Scientist: This site on the CRISPR-associated endoribonuclease Cas2 sets basic and acidic side chains beside a hydrophobic patch, mostly on helices. How does a nanobody satisfy all three?

The target is: MSLYVKYLVCYDISNTRTRSKFFDFLKDLGLTPIQKSVFFGDLKTPEVRSLKAAAEKWLDASCDSCLYFPCHLKVEDIRKCFGLKHFTYIEPHENRVI

The starting nanobody is: QVQLVESGGGLVQPGGSLRLSCAASGFFNSDSQMGWYRQAPGKQRELVARFITDDITIYADSVKGRFTISGDNAKNTVYLQMNSLKPEDTAVYYCNARVLSDDENAEFESYWGQGTQVTVSS

Predicted structure:
């Protein structure tokens, strides 16, 4: 059974149309924006594969970048950062644990 | 304007299968993305599946392994093959198209079909 792993996803995308497509794609994966071009959330292995495939399809390797690292950040840790004390995120395990 | 027509819904027994289809007409560009949402009574509309390419698809966790989304670009059509259906899958299923504007703002606009009822019941 696949488990969710927390990811931090950051991108720098030059083309506005590409950036809009990638933004909505990350939201479809269930990620939540923290700040401009920075997303946080839970991904399973197939979703990470989809993230890689979307980057390969849409981004231009000569001028764009996308970082995706597993992380151990908790929502409360994010709230301690400057300007983020009201950040909210719904954990997928809370929806699965009745 | 984009118009979406769903078909393939109906009544089926638990464990059964259905195949939904959605045909798009009107203006539709290469940046457009199609998908399926569903809404059960008293619940919010949720994404079921998004089709970008055969290699890039997104599924709700509750349907993964049972549902398959596919597309036919020649017909501007998307399909949802639903196998191993459960009573919890009972909902109105909506086809969605996100059309990226051609202006410099490059924002998606969503278009929705009328919905097709899927009922999974003995």

Colleague: Every structure and binding effect here is computed, not measured. Each variant edits the best design so far and is compared with it, and its edits carry forward only if it ranks higher.

Scientist: What does Q33Y+A106T do?

Colleague: It ranks lower. In CDR1, Q33 grazes target K21 and W58, while A106 in CDR3 rests against target T16 and R17 and makes a backbone hydrogen bond to S20. The variant has no reliable pose, so contacts cannot explain the drop.

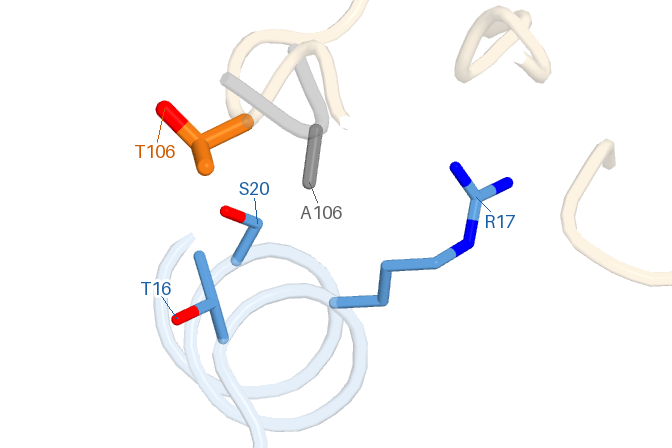
A106T beside target T16, R17 and S20, with the old side chain gray, the new one orange and target residues blue. These views use one predicted model apiece and draw its polar contacts as dashes; the text follows the consensus of the predictions, so the two can differ.

Scientist: And I58Y+R98P?

Colleague: Predicted affinity decreases sharply. I58 in CDR2 covers target F25, D28 and L29, and R98 in CDR3 forms a salt bridge with target D28. The new contacts are uncertain, but tyrosine may crowd the patch, and proline removes the charge and constrains the backbone.

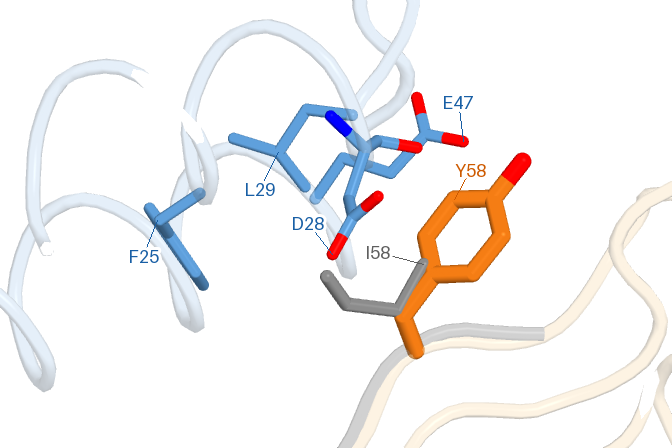
I58Y, overlaid on the earlier pose, with target F25, D28, L29 and E47.

Scientist: How about D31R+D102N+F108P?

Colleague: It is predicted to be strongly deleterious, with no dependable pose. D31 in CDR1 pairs with target R17 and K21, and D102 in CDR3 with R17, so reversing one charge and erasing the other probably spoils that match. Proline also removes the F108 ring from target K21 and D24.

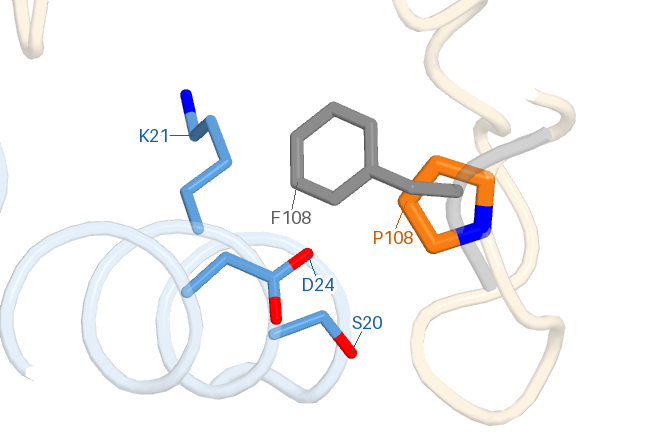
F108P, overlaid on the earlier pose, with target S20, K21 and D24.

Scientist: What happens with D55Y+R98K?

Colleague: It ranks far lower and cannot be placed reliably. D55 in CDR2 has no lasting target contact. Lysine keeps the charge of R98, so arginine's reach toward target D24 and D28 may matter, though D55Y could also be responsible.

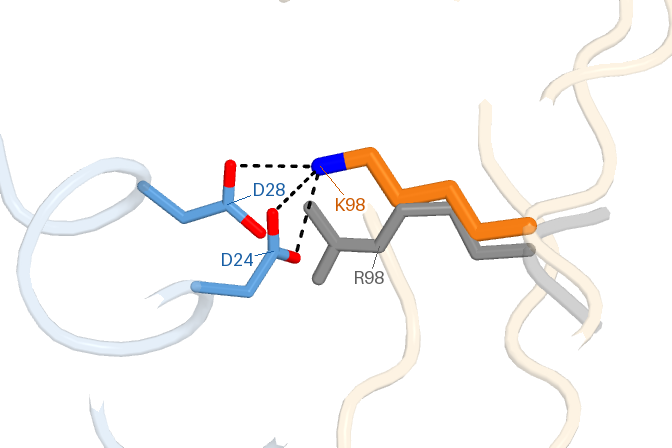
R98K with target D24 and D28.

Scientist: And R50Y+I58F, both in CDR2?

Colleague: The predicted effect is strongly negative. Tyrosine cannot replace the salt bridge from R50 to target D28, and phenylalanine may fit target F25 and L29 less well than isoleucine. Where either ring settles is unclear.

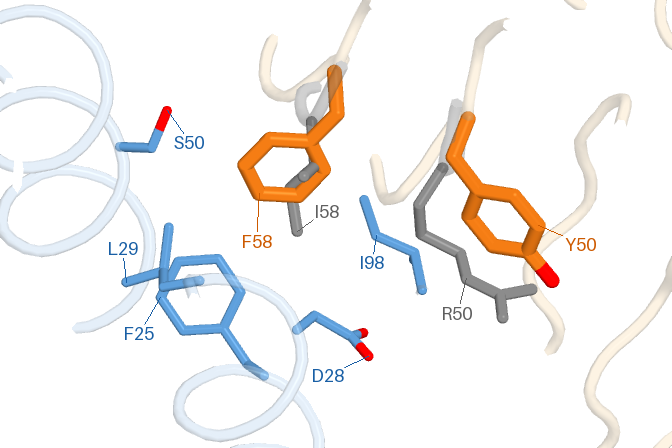
I58F and R50Y with target F25, D28, L29, S50 and I98.

Scientist: What about T53I+I58P+L100A?

Colleague: That ranks far lower, without a trustworthy pose. T53 in CDR2 lies against target K57, and L100 in CDR3 against target R17 and K21. Alanine probably covers less of their hydrocarbon stems, while proline may distort the binder strand facing target F25.

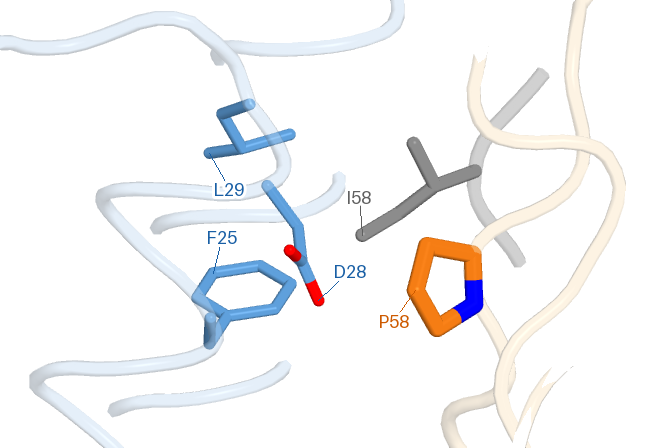
I58P with target F25, D28 and L29.

Scientist: How does Q33Y+T53S+E104D fare?

Colleague: Predicted affinity increases, making it the best design so far. Y33 packs against target K21 and W58, which glutamine only brushes, plausibly because a ring suits both a lysine stem and an indole. S53 eases away from target K57, position 104 in CDR3 still skims target T16, and the R98 salt bridge moves from target D28 to D24. No edit can be credited alone.

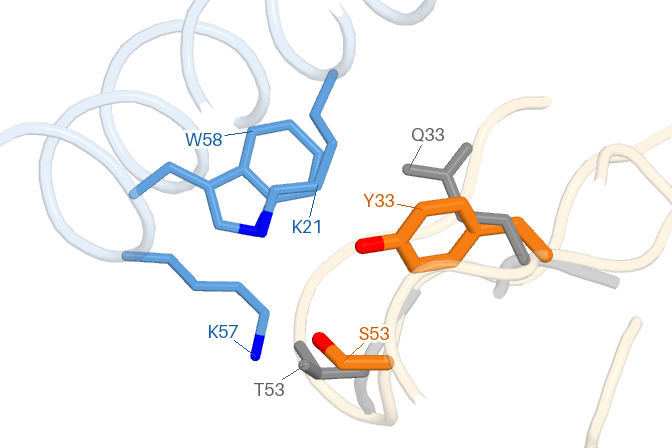
Q33Y and T53S with target K21, K57 and W58.

Scientist: From there, what does T57K+N105D+A106T do?

Colleague: It ranks lower. In CDR3, D105 gains packing with target T16 and R17 as T106 loses it, and both make backbone hydrogen bonds to target S20. L100 shifts from target K21 to S20, while binder position 57 in CDR2 still grazes target S50. These trades offer no clear cause.

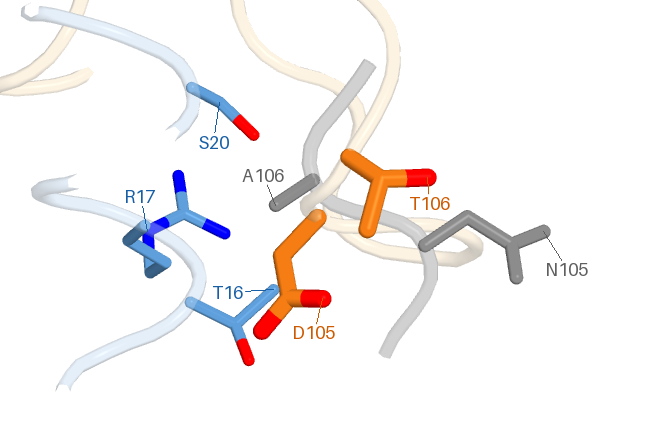
A106T and N105D with target T16, R17 and S20.

Scientist: And L100K+D102Y?

Colleague: The pair is predicted to be very harmful, leaving the pose unresolved. It puts a positive charge where leucine meets target R17 and K21, and removes an acid paired with R17. Repulsion is a reasonable guess.

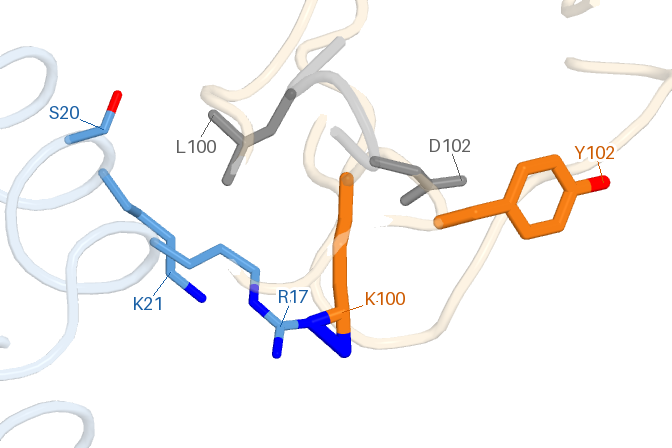
L100K and D102Y with target R17, S20 and K21.

Scientist: What comes of R50F+S53R?

Colleague: Predicted affinity decreases greatly, and no convincing pose emerges. Target D28 again loses its partner R50, and arginine at binder position 53 may be repelled by target K57, which serine just reaches.

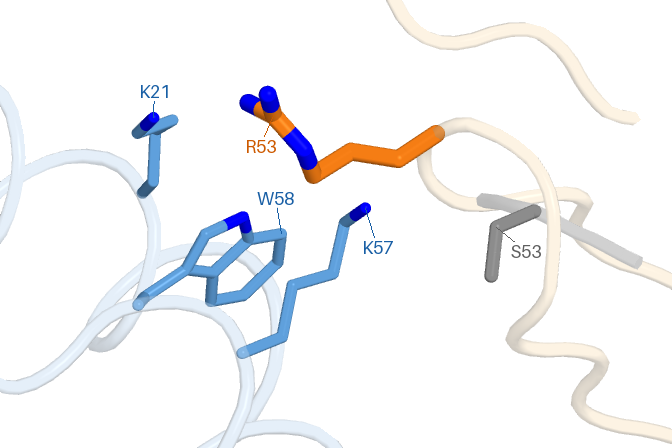
S53R, overlaid on the earlier pose, with target K21, K57 and W58.

Scientist: How about N29D+I58K+L100D+F108Y?

Colleague: It ranks far lower, with uncertain contacts. N29 in CDR1 only skims target R17, whereas I58, L100 and F108 all supply nonpolar packing. Burying lysine near target F25 and L29 is probably costly, and aspartate cannot reproduce leucine's surface, even beside basic residues.

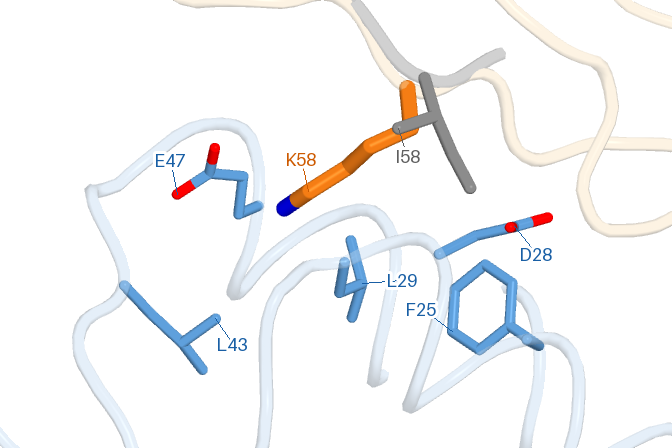
I58K, overlaid on the earlier pose, with target F25, D28, L29, L43 and E47.

Scientist: And I56T+R98S+L100Y?

Colleague: The predicted effect is large and negative. I56 in CDR2 nestles among target F25, A53, A54 and K57, where threonine may be too small and polar. Serine gives up the R98 salt bridge to target D24, and Y100 may be too bulky, though no firm pose confirms this.

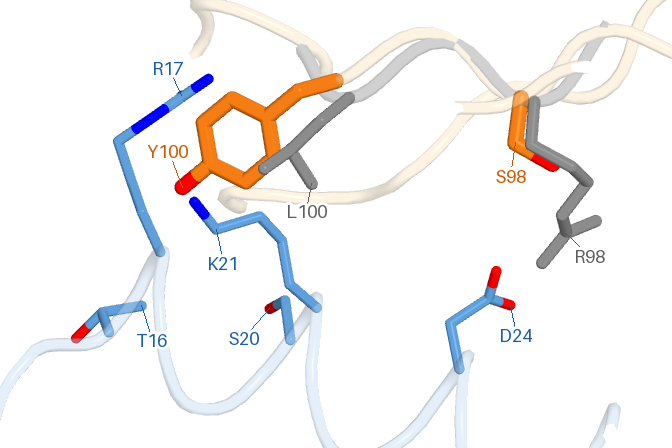
L100Y and R98S, overlaid on the earlier pose, with target T16, R17, S20, K21 and D24.

Scientist: What does Y33T+S53G+D102G+D103E do?

Colleague: It is predicted to be highly deleterious, and its placement is doubtful. The binder loses its ring against target K21 and W58 and an acid paired with target R17, while the glycines may loosen the loops. D103 in CDR3 hardly meets the target to begin with.

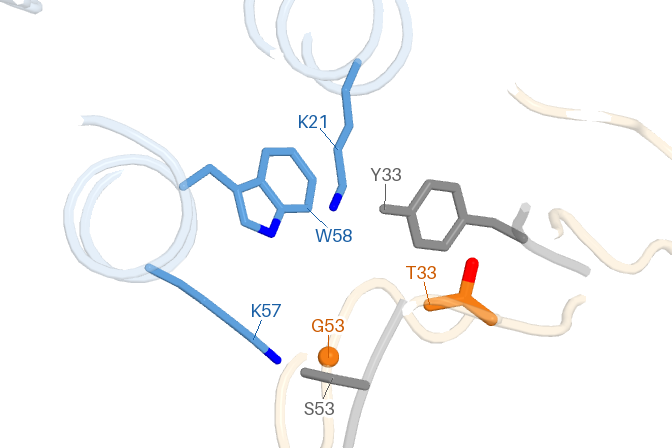
Y33T and S53G with target K21, K57 and W58.

Scientist: What about S30D+T57K+N105D+E109Y?

Colleague: It ranks higher, so these edits carry forward. Binder positions 30 in CDR1 and 109 in CDR3 make no stable contact before or after. Binder K57 grazes target S50, and D105 brushes target T16 but no longer S20. F108 gains packing with target S20, yet the contacts explain little of the improvement.

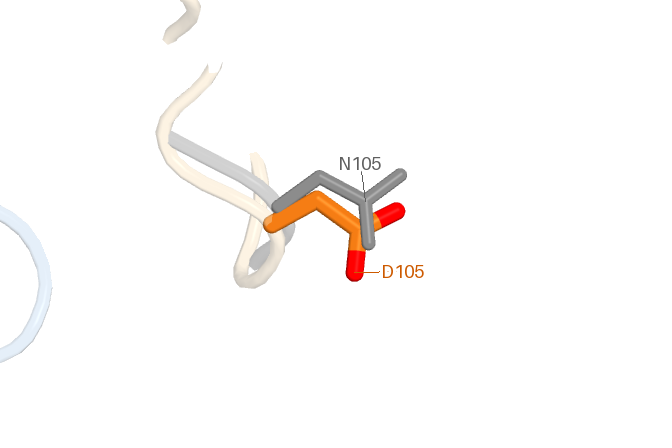
N105D, with no target residue close enough to draw.

Scientist: How does S53E+I58F+L100D+F108K fare?

Colleague: Predicted affinity decreases steeply, and the pose is unsettled. Binder S53 only brushes target K57, but L100 lies against target R17 and K21, and F108 against target S20, K21 and D24, so charged replacements probably forfeit that nonpolar packing. Phenylalanine may also be too bulky where binder I58 meets target F25, D28 and L29.

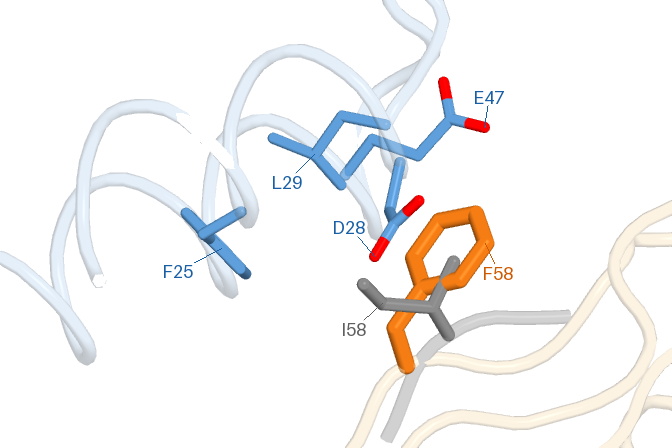
I58F with target F25, D28, L29 and E47.

Scientist: And F28L+A106T?

Colleague: This is predicted to be beneficial, and both edits stay. Position 28 in CDR1 still lacks steady contact, and T106 only grazes target T16 and S20, giving up alanine's packing and backbone hydrogen bond. Binder I52 gains target F25, and framework D61 trades its salt bridge with target K44 for packing and a hydrogen bond with target Y4. Y33 and F108 lose their packing with target K21. The gain may reflect this wider rearrangement, and since A106T also appears in lower-ranked variants, its company seems to matter.

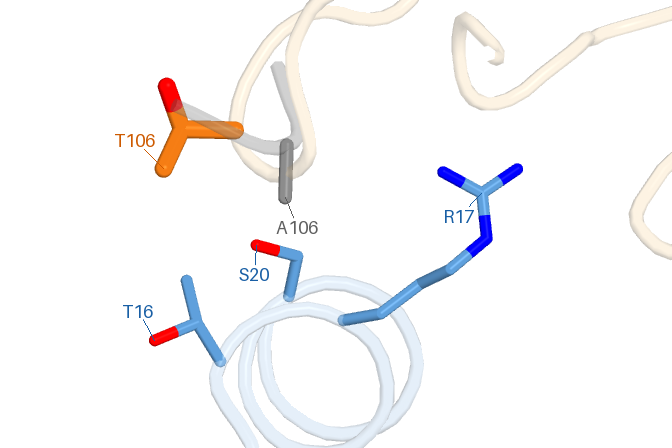
A106T with target T16, R17 and S20.

Scientist: Which design is best overall?

Colleague: That one, which ranks far higher than the start and has a confidently predicted interface. It carries F28L+S30D+Q33Y+T53S+T57K+E104D+N105D+A106T+E109Y.

Its sequence is: QVQLVESGGGLVQPGGSLRLSCAASGFLNDDSYMGWYRQAPGKQRELVARFISDDIKIYADSVKGRFTISGDNAKNTVYLQMNSLKPEDTAVYYCNARVLSDDDDTEFYSYWGQGTQVTVSS

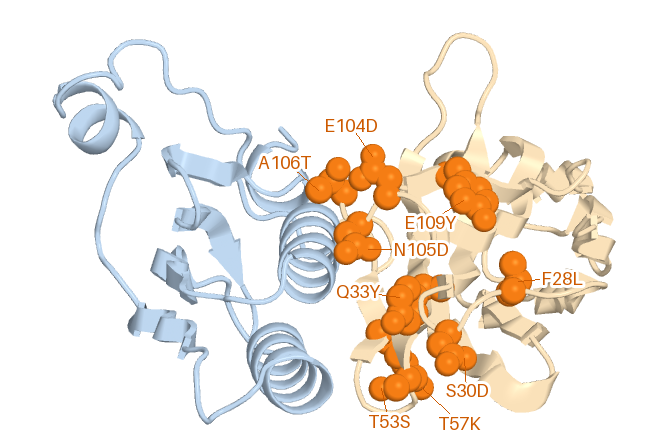
The final complex, with the target pale blue, the binder pale orange and side chains that differ from the start as orange spheres.

Scientist: So what does this target want from a binder?

Colleague: The predictions favor acids at binder positions 31, 102 and 105 around target R17, with D31 also pairing with target K21. They favor arginines at binder 50 and 98, facing target D28 and D24 respectively. Binder isoleucines 52, 56 and 58 surround target F25, Y33 lies against target W58, and L100 and F108 lay nonpolar side chains along the helix around target S20. At the edge, framework D61 and K64 hydrogen-bond to target Y4, and K64 pairs with target E47.

Because the edits come in groups, individual preferences remain inferences. Still, the predictions favor keeping the salt bridges and the ring at 33, and avoiding aromatic, charged or proline replacements at 58, charge or a marked size change at 100, and positive side chains facing target R17 and K21.